The starting design is a 79-residue minibinder that sets two helices and a pair of short strands against the strands and loops of its target, a YhcH/YjgK/YiaL family protein from Eubacteriales.

Target sequence: MIYAKNKDAPAYRGIHPNLDLALDHITPEFLAGVGPERTELKGGDVYATRFTYETVPAEDTFFEAHKKYLDIHIMVDGSEGVEIAPPEALEEFDRTEANDFYAYRGRGHYKLTLSPGDFLTVFPGDAHRIKMQLDGPETVSKVVFKVRIIDD

Starting design: GLSLREAMIKLLKYLLEEPGMESRANSFGVLFKGNLYDADRMIELLKKSSDEEVEEIYEAMKRQEAIELMRILEEFKNQ

Backbone model:
Amino acid sequence: MIYAKNKDAPAYRGIHPNLDLALDHITPEFLAGVGPERTELKGGDVYATRFTYETVPAEDTFFEAHKKYLDIHIMVDGSEGVEIAPPEALEEFDRTEANDFYAYRGRGHYKLTLSPGDFLTVFPGDAHRIKMQLDGPETVSKVVFKVRIIDD
Amino acid sequence: GLSLREAMIKLLKYLLEEPGMESRANSFGVLFKGNLYDADRMIELLKKSSDEEVEEIYEAMKRQEAIELMRILEEFKNQ
């Protein structure tokens, strides 16, 4: 995983061309313009979407992972709790392969707070449990980049 | 207007079919009575649920999903 400040995003270039494109758009101007419909940077390979939601109690969350895409999660407003664990340390309880979606239960290995000014990149080896309230429910605004990393 | 069941099914079909909604469709997931329902499975659940269960599913979806979806749902109910 990459958990870093938005201003330092250029330091993480060189992993994948599609990731480089997304990292280059972690800017205040671009993020402010991302709406609830997807914004395509490179068709279905690199795109971003705005999500607004209330954070929830941990019992209403689960771990998820993706195999074909990585995510970049960026809070524009508000904060949420996030847990990370490798999928092999968790118990898979559901999947929708057509949606590149795998769901898990178990114990997080890492805990972090995702807040404005930081970004979180999760790879296929980073199952992530998101939307968790910190001190109670909070309305948050998040931009998520989807970045295709596999050729099929 | 549409019933709650009809509006919820219309919303989920909109997510699955509308260009630009793919990220929302792929991110849709509601925990209900110990099971995770993606958009397709939620449509099937709504079709077989009692009116009382549809209300319970709605409250679970409202609590767990993005506010933008609830706004679209309200627009569909008001048609």
């Amino acid at each position: 995983m990459i958990y870093a400040k938005n201003k330092d995003a250029p330091a993480y270039r060189g992993i994948h061309p599609n990731l480089d494109l997304a990292l280059d758009h972690i800017t205040p101007e671009f993020l402010a313009g991302v709406g609830p419909e997807r914004t395509e940077l490179k068709g279905g390979d690199v795109y971003a979407t705005r999500f607004t939601y209330e954070t929830v109690p941990a019992e209403d969350t689960f771990f998820e992972a993706h195999k074909k895409y990585l995510d970049i999660h960026i809070m524009v407003d508000g904060s949420e709790g996030v847990e990370i664990a490798p999928p092999e340390a968790l118990e898979e309880f559901d999947r929708t392969e057509a949606n590149d979606f795998y769901a898990y239960r178990g114990r997080g290995h890492y805990k972090l707070t995702l807040s404005p000014g930081d970004f979180l990149t999760v790879f296929p080896g980073d199952a992530h449990r998101i939307k968790m309230q910190l001190d109670g429910p909070e309305t948050v605004s998040k931009v998520v980049f989807k970045v295709r990393i596999i050729d099929d | 207007g549409l019933s709650l069941r009809e509006a919820m099914i219309k919303l989920l079909k909109y997510l699955l079919e509308e260009p630009g909604m793919e990220s929302r469709a792929n991110s849709f997931g509601v925990l209900f009575k110990g099971n995770l329902y993606d958009a397709d499975r939620m449509i099937e659940l709504l079709k077989k649920s009692s009116d009382e269960e549809v209300e319970e599913i709605y409250e679970a979806m409202k609590r767990q999903e993005a506010i933008e979806l609830m706004r679209i749902l309200e627009e569909f109910k008001n048609q």

Binder helix 2 lies against target Pro36 and Phe51, while helix 5 begins beside target Thr52. The binder's strands place Leu31 and Leu36 on an aromatic patch around target Phe62. All structures and changes in binding described here are computed, and none has been measured.

## Variant 1

Binder Glu68, which touches target Pro36 and Phe51 and hydrogen bonds to Thr52, changes to Gly. Predicted binding is greatly reduced, and no reliable complex emerges. Glycine removes the side chain and may also loosen helix 5. Glu68 stays.

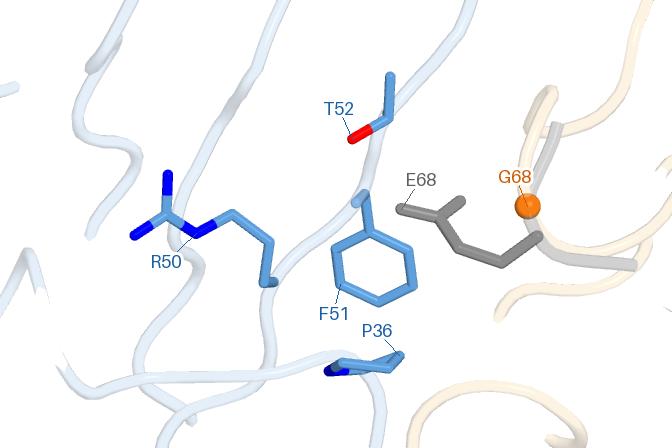
Glu68 to Gly, with the old side chain gray, the new residue orange, and target Pro36, Arg50, Phe51 and Thr52 blue. Throughout, dashed lines are the polar contacts of just the one model drawn; the discussion ignores those that don't recur across predictions.

## Variant 2

Binder Gly29, a loop residue without lasting target contact, changes to Arg. This variant is predicted to bind more tightly and becomes the best design so far. Arginine lies against target Phe62 and Phe101, perhaps covering the aromatic patch better, although binder Leu31 loses contact with Phe62.

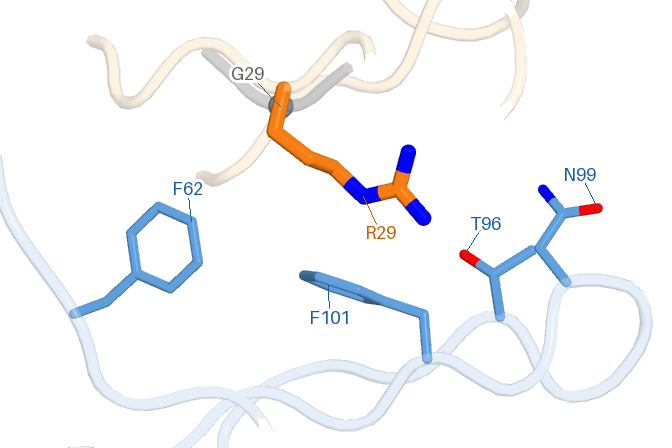
Gly29 to Arg, with target Phe62 and Phe101.

## Variant 3

Binder Ile67, which rests on target Thr52 and Tyr53, changes to Lys. Predicted binding is essentially unchanged, and Ile67 stays. Lysine trades that packing for a salt bridge to target Glu54 and a hydrogen bond to Thr139, apparently an even exchange. The backbone hydrogen bond to Thr52 persists.

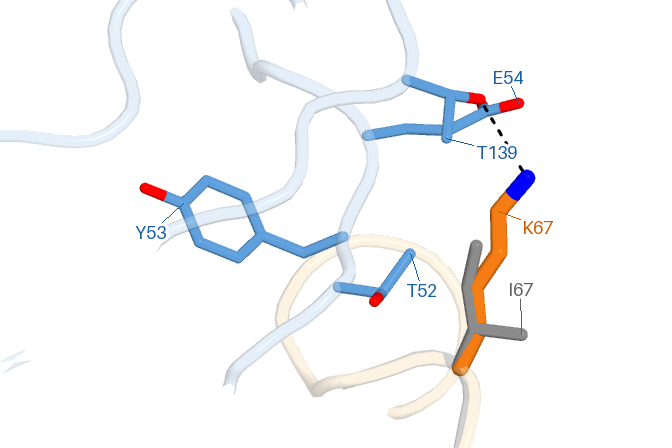
Ile67 to Lys, with target Thr52, Tyr53, Glu54 and Thr139.

## Variant 4

Binder Arg29, lying against target Phe62 and Phe101, changes to Met. The modelled interaction gets weaker, so Arg29 remains. Methionine touches the same rings, and the contacts leave the difference unexplained.

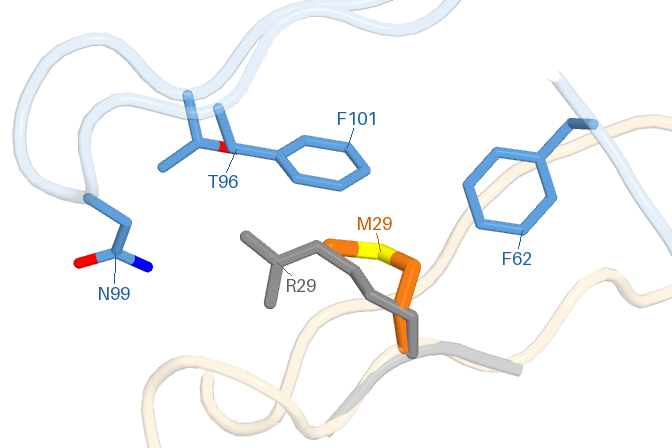
Arg29 to Met, with target Phe62 and Phe101.

## Variant 5

Binder Arg24 in helix 2 changes to Gln. The arginine hydrogen bonds to the backbone of target Pro36 and Arg50 and leans on Pro36 and Phe51. Predicted binding is improved, and Gln24 is carried forward. Glutamine preserves the hydrogen bonds and the Phe51 contact, suggesting that a shorter, neutral side chain does the job with less cost in lost mobility or buried charge.

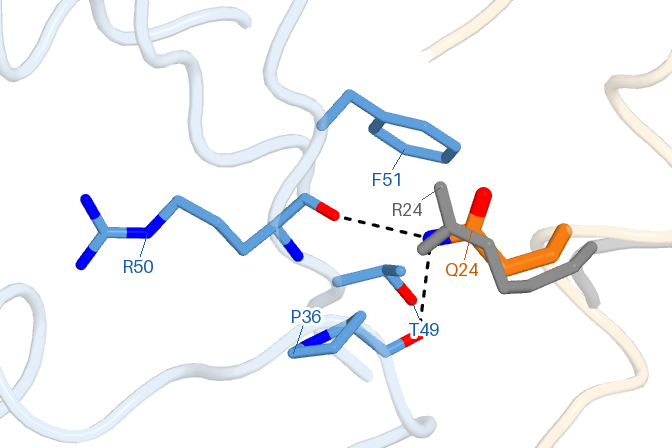
Arg24 to Gln, with target Pro36, Arg50 and Phe51.

## Variant 6

Binder Ser23, which hydrogen bonds to target Arg38 and Thr49, changes to Asp. The variant is predicted to bind far more weakly and is set aside. Aspartate forms a salt bridge with Arg38 and reaches target Tyr47, but binder Gly20 loses its backbone hydrogen bond to Arg38, and binder Ile67 and Glu68 lose contacts with target Thr52. The larger side chain probably shifts the binder out of place.

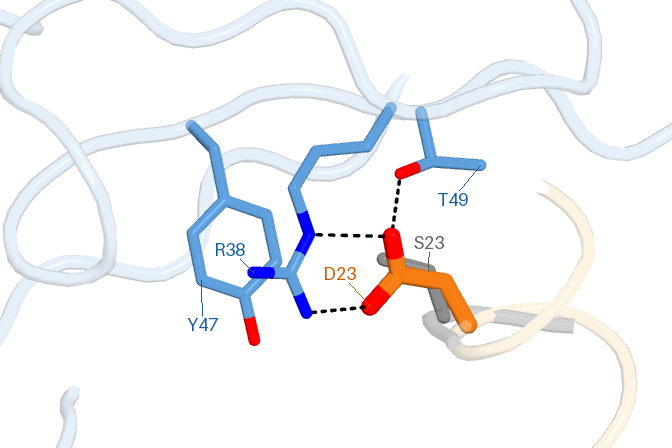
Ser23 to Asp, with target Arg38, Tyr47 and Thr49.

## Variant 7

Three binder substitutions come together: Ser27 to Ala, Leu31 to Phe and Arg63 to Pro. The serine touches target Phe51, the leucine touches Asp60 and Phe62, and the arginine grazes Glu54, Val56 and Asp60. Predicted binding is reduced, and none is kept.

Alanine preserves the Phe51 contact, and phenylalanine additionally reaches target Thr61 and Phe93, but binder Glu68 loses contacts with target Thr52. The bulkier ring or a proline in helix 4 could be responsible, but their effects cannot be separated.

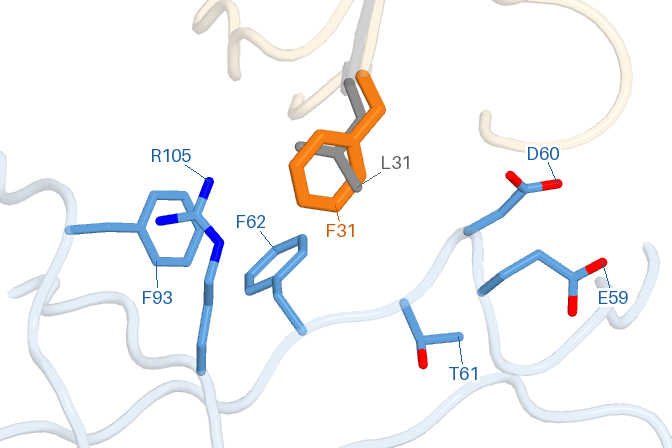
Leu31 to Phe, with target Asp60, Thr61, Phe62 and Phe93.

## Variant 8

Binder Ser23, the partner of target Arg38 and Thr49, now changes to Val. The modelled interaction gets much weaker, and serine stays. Valine touches both residues and target Phe51, but its side chain cannot hydrogen bond. Binder Gly20 again loses its bond to Arg38, and binder Gln24 lets go of target Arg50 and Phe51. Crowding would explain both this result and that of aspartate.

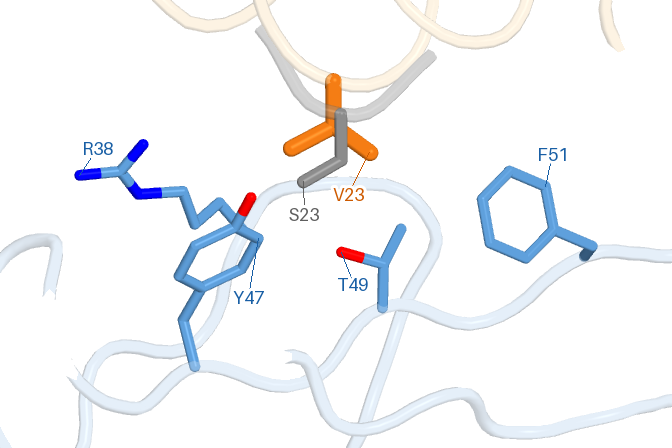
Ser23 to Val, with target Arg38, Thr49 and Phe51.

## Variant 9

The binder substitutions are Glu22 to Asp, Ser23 to Ala and Arg63 to Asp. Beforehand, the glutamate brushes target Arg38, the serine bonds to Arg38 and Thr49, and the arginine skims Glu54, Val56 and Asp60. Predicted binding is about the same, and the set is not adopted.

Asp22 forms a salt bridge with target Arg38, while Ala23 touches Thr49 without hydrogen bonding. Binder Gly20 keeps its backbone bond. Small size may therefore matter more than the hydroxyl at position 23, though the new salt bridge could mask a loss.

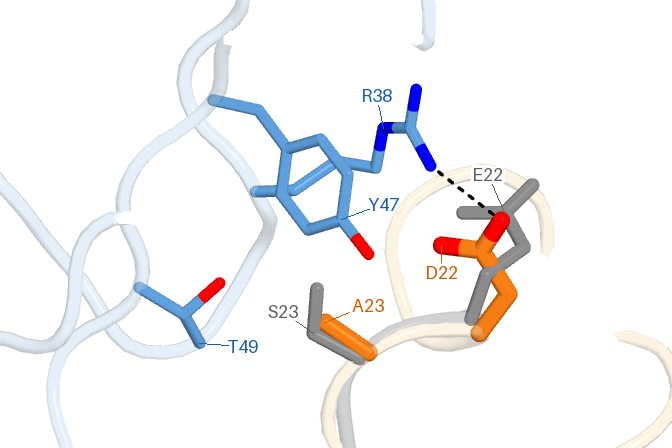
Ser23 to Ala and Glu22 to Asp, with target Arg38, Tyr47 and Thr49.

## Variant 10

Binder Glu68, touching target Pro36 and hydrogen bonded to Thr52, changes to Asn. The modelled interaction holds roughly steady, and Glu68 is retained. Asparagine makes only faint contact with either residue, so glutamate's bonds appear dispensable. The earlier loss with glycine more likely reflects a destabilized helix.

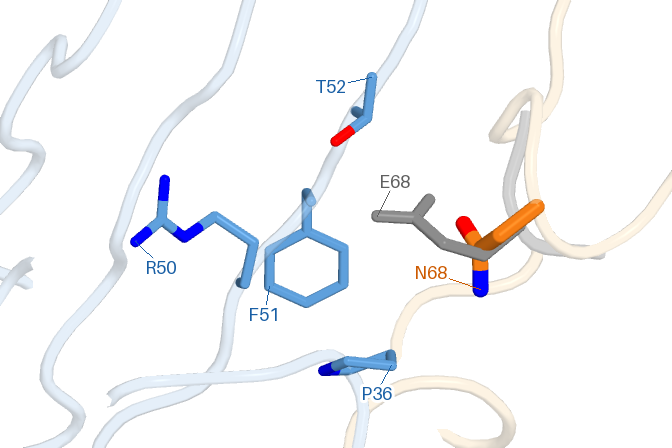
Glu68 to Asn, with target Pro36 and Thr52.

## Variant 11

Binder Gly34, which lightly touches target Arg105 from the loop between the binder's strands, changes to Asn. Predicted binding falls sharply, with no dependable bound arrangement. The turn may need glycine's unusual backbone angles or lack room for a side chain. Gly34 stays.

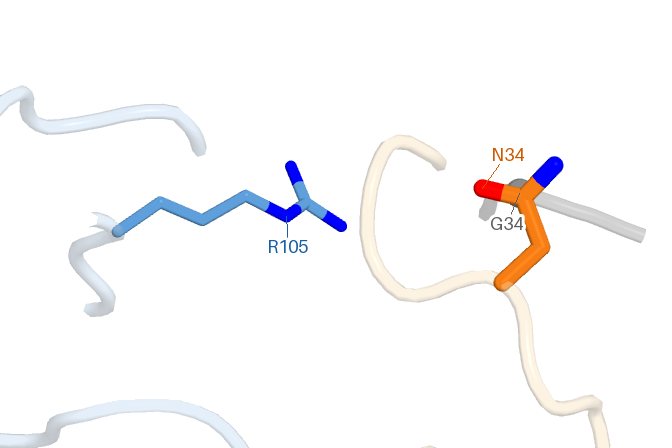
Gly34 to Asn, with target Arg105.

## Variant 12

Binder Ala66, a loop residue grazing target Thr52 and Tyr53, changes to Gly. Predicted binding hardly moves, and the variant is not kept. Glycine makes the same light contacts. Binder Glu68 loses packing and a hydrogen bond at Thr52, again suggesting that these contribute little.

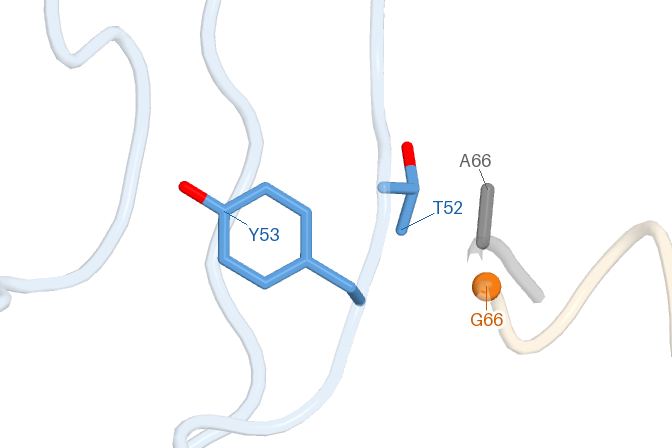
Ala66 to Gly, with target Thr52 and Tyr53.

## Variant 13

Binder Arg29, resting on target Phe62 and Phe101, reverts to Gly. The variant is predicted to bind about as tightly as the best design so far, which keeps Arg29. The aromatic contacts disappear, while binder Asp38 gains a hydrogen bond to target Thr96 that may compensate. Arginine's earlier advantage thus seems uncertain or dependent on the surrounding sequence.

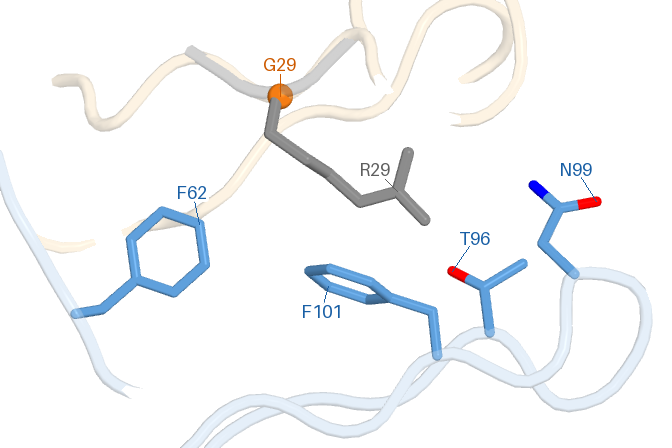
Arg29 to Gly, with target Phe62, Thr96 and Phe101.

## Variant 14

The binder receives Asn26 to Ser, Ala66 to Ser and Leu69 to Ile. The asparagine brushes target Arg38 and Asn99, the alanine brushes Thr52 and Tyr53, and the leucine has no stable contact. The modelled interaction gets stronger, and all three are carried forward.

Ser26 settles against target Asn99, Ser66 remains peripheral and Ile69 stays off the interface, while binder Ile67 loses contact with target Tyr53. A closer fit at position 26 is plausible, but no single substitution can be credited.

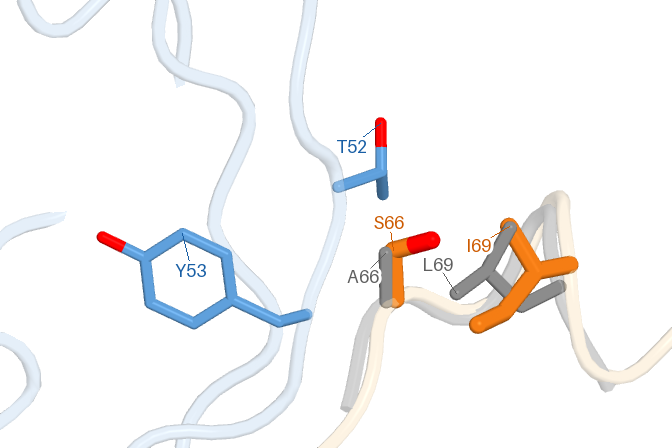
Ala66 to Ser and Leu69 to Ile, with target Thr52 and Tyr53.

## Variant 15

Binder Arg41 in helix 3, which forms a salt bridge with target Asp94 and bonds to the backbone of Arg95, changes to Lys. Predicted binding is effectively unchanged, and Arg41 stays. Lysine keeps only the salt bridge, suggesting that a positive charge is enough here.

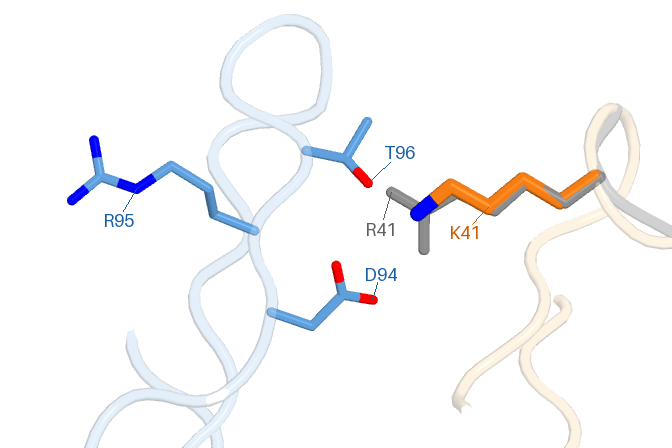
Arg41 to Lys, with target Asp94 and Arg95.

## Variant 16

Binder Met8 to Leu, Ser23 to Asp and Ile72 to Asp are combined. Of the original residues, only the serine consistently contacts the target, at Arg38 and Thr49. Predicted binding is greatly reduced, and all three are dropped. Asp23 again gains a salt bridge to Arg38 as binder Gly20 loses its backbone bond. It is the likely cause, given its effect alone, although the others could disturb the fold.

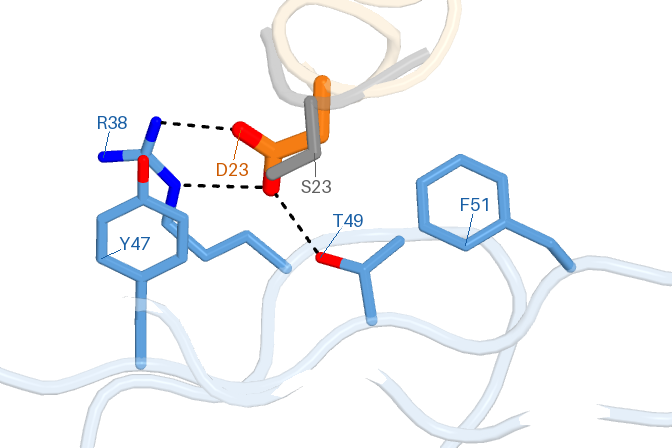
Ser23 to Asp, with target Arg38, Tyr47, Thr49 and Phe51.

## Variant 17

Binder Gln24, which bonds to the backbone of target Pro36 and Arg50 and lies on Phe51, changes to Val. This variant is predicted to bind much more weakly, so Gln24 remains. Valine only grazes target Pro36, Thr49 and Phe51. Its short, nonpolar side chain cannot supply the hydrogen bonds that arginine and glutamine share, which probably explains the loss.

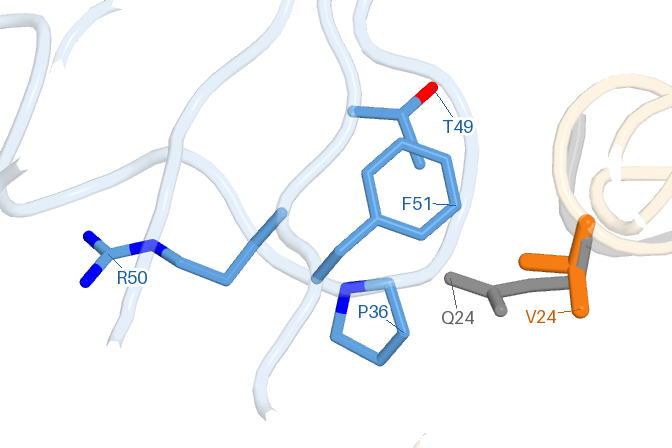
Gln24 to Val, with target Pro36, Thr49, Arg50 and Phe51.

## What the target favors

The best design overall is variant 14, which is predicted to bind far more tightly than the start. It carries Arg24 to Gln, Asn26 to Ser, Gly29 to Arg, Ala66 to Ser and Leu69 to Ile.

Final design: GLSLREAMIKLLKYLLEEPGMESQASSFRVLFKGNLYDADRMIELLKKSSDEEVEEIYEAMKRQESIEIMRILEEFKNQ

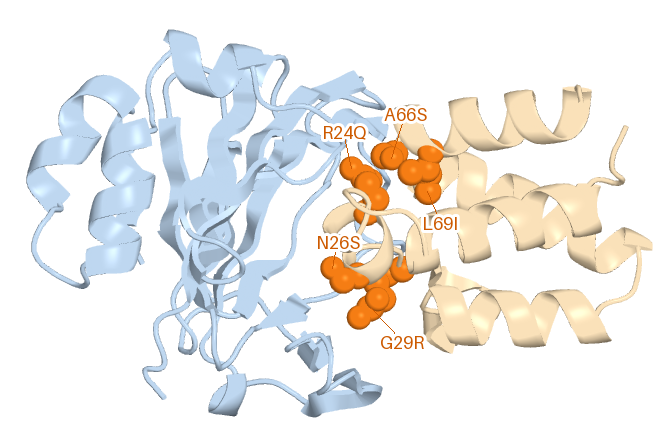
The final complex, with the target pale blue, the binder pale orange and the substituted side chains as orange spheres.

In binder helix 2, the predictions favor a small residue such as serine at position 23, preserving Gly20's backbone bond to target Arg38. At position 24 they favor a hydrogen bond donor long enough to reach the target backbone, with glutamine the best of those tried. Binder Leu31 and Leu36 cover the aromatic patch, though neither is tested alone, and beside them arginine is preferred to methionine at position 29, but not consistently to glycine.

The predictions allow more freedom elsewhere in the binder: Arg or Lys at 41, facing target Asp94; Ile or Lys at 67, whose backbone pairs with target Thr52; and Glu or Asn at 68. They disfavor Asp or Val at 23, Val at 24, Gly at 68 and Asn in place of Gly34. Around binder position 23 especially, they favor preserving the backbone fit over adding side-chain contacts.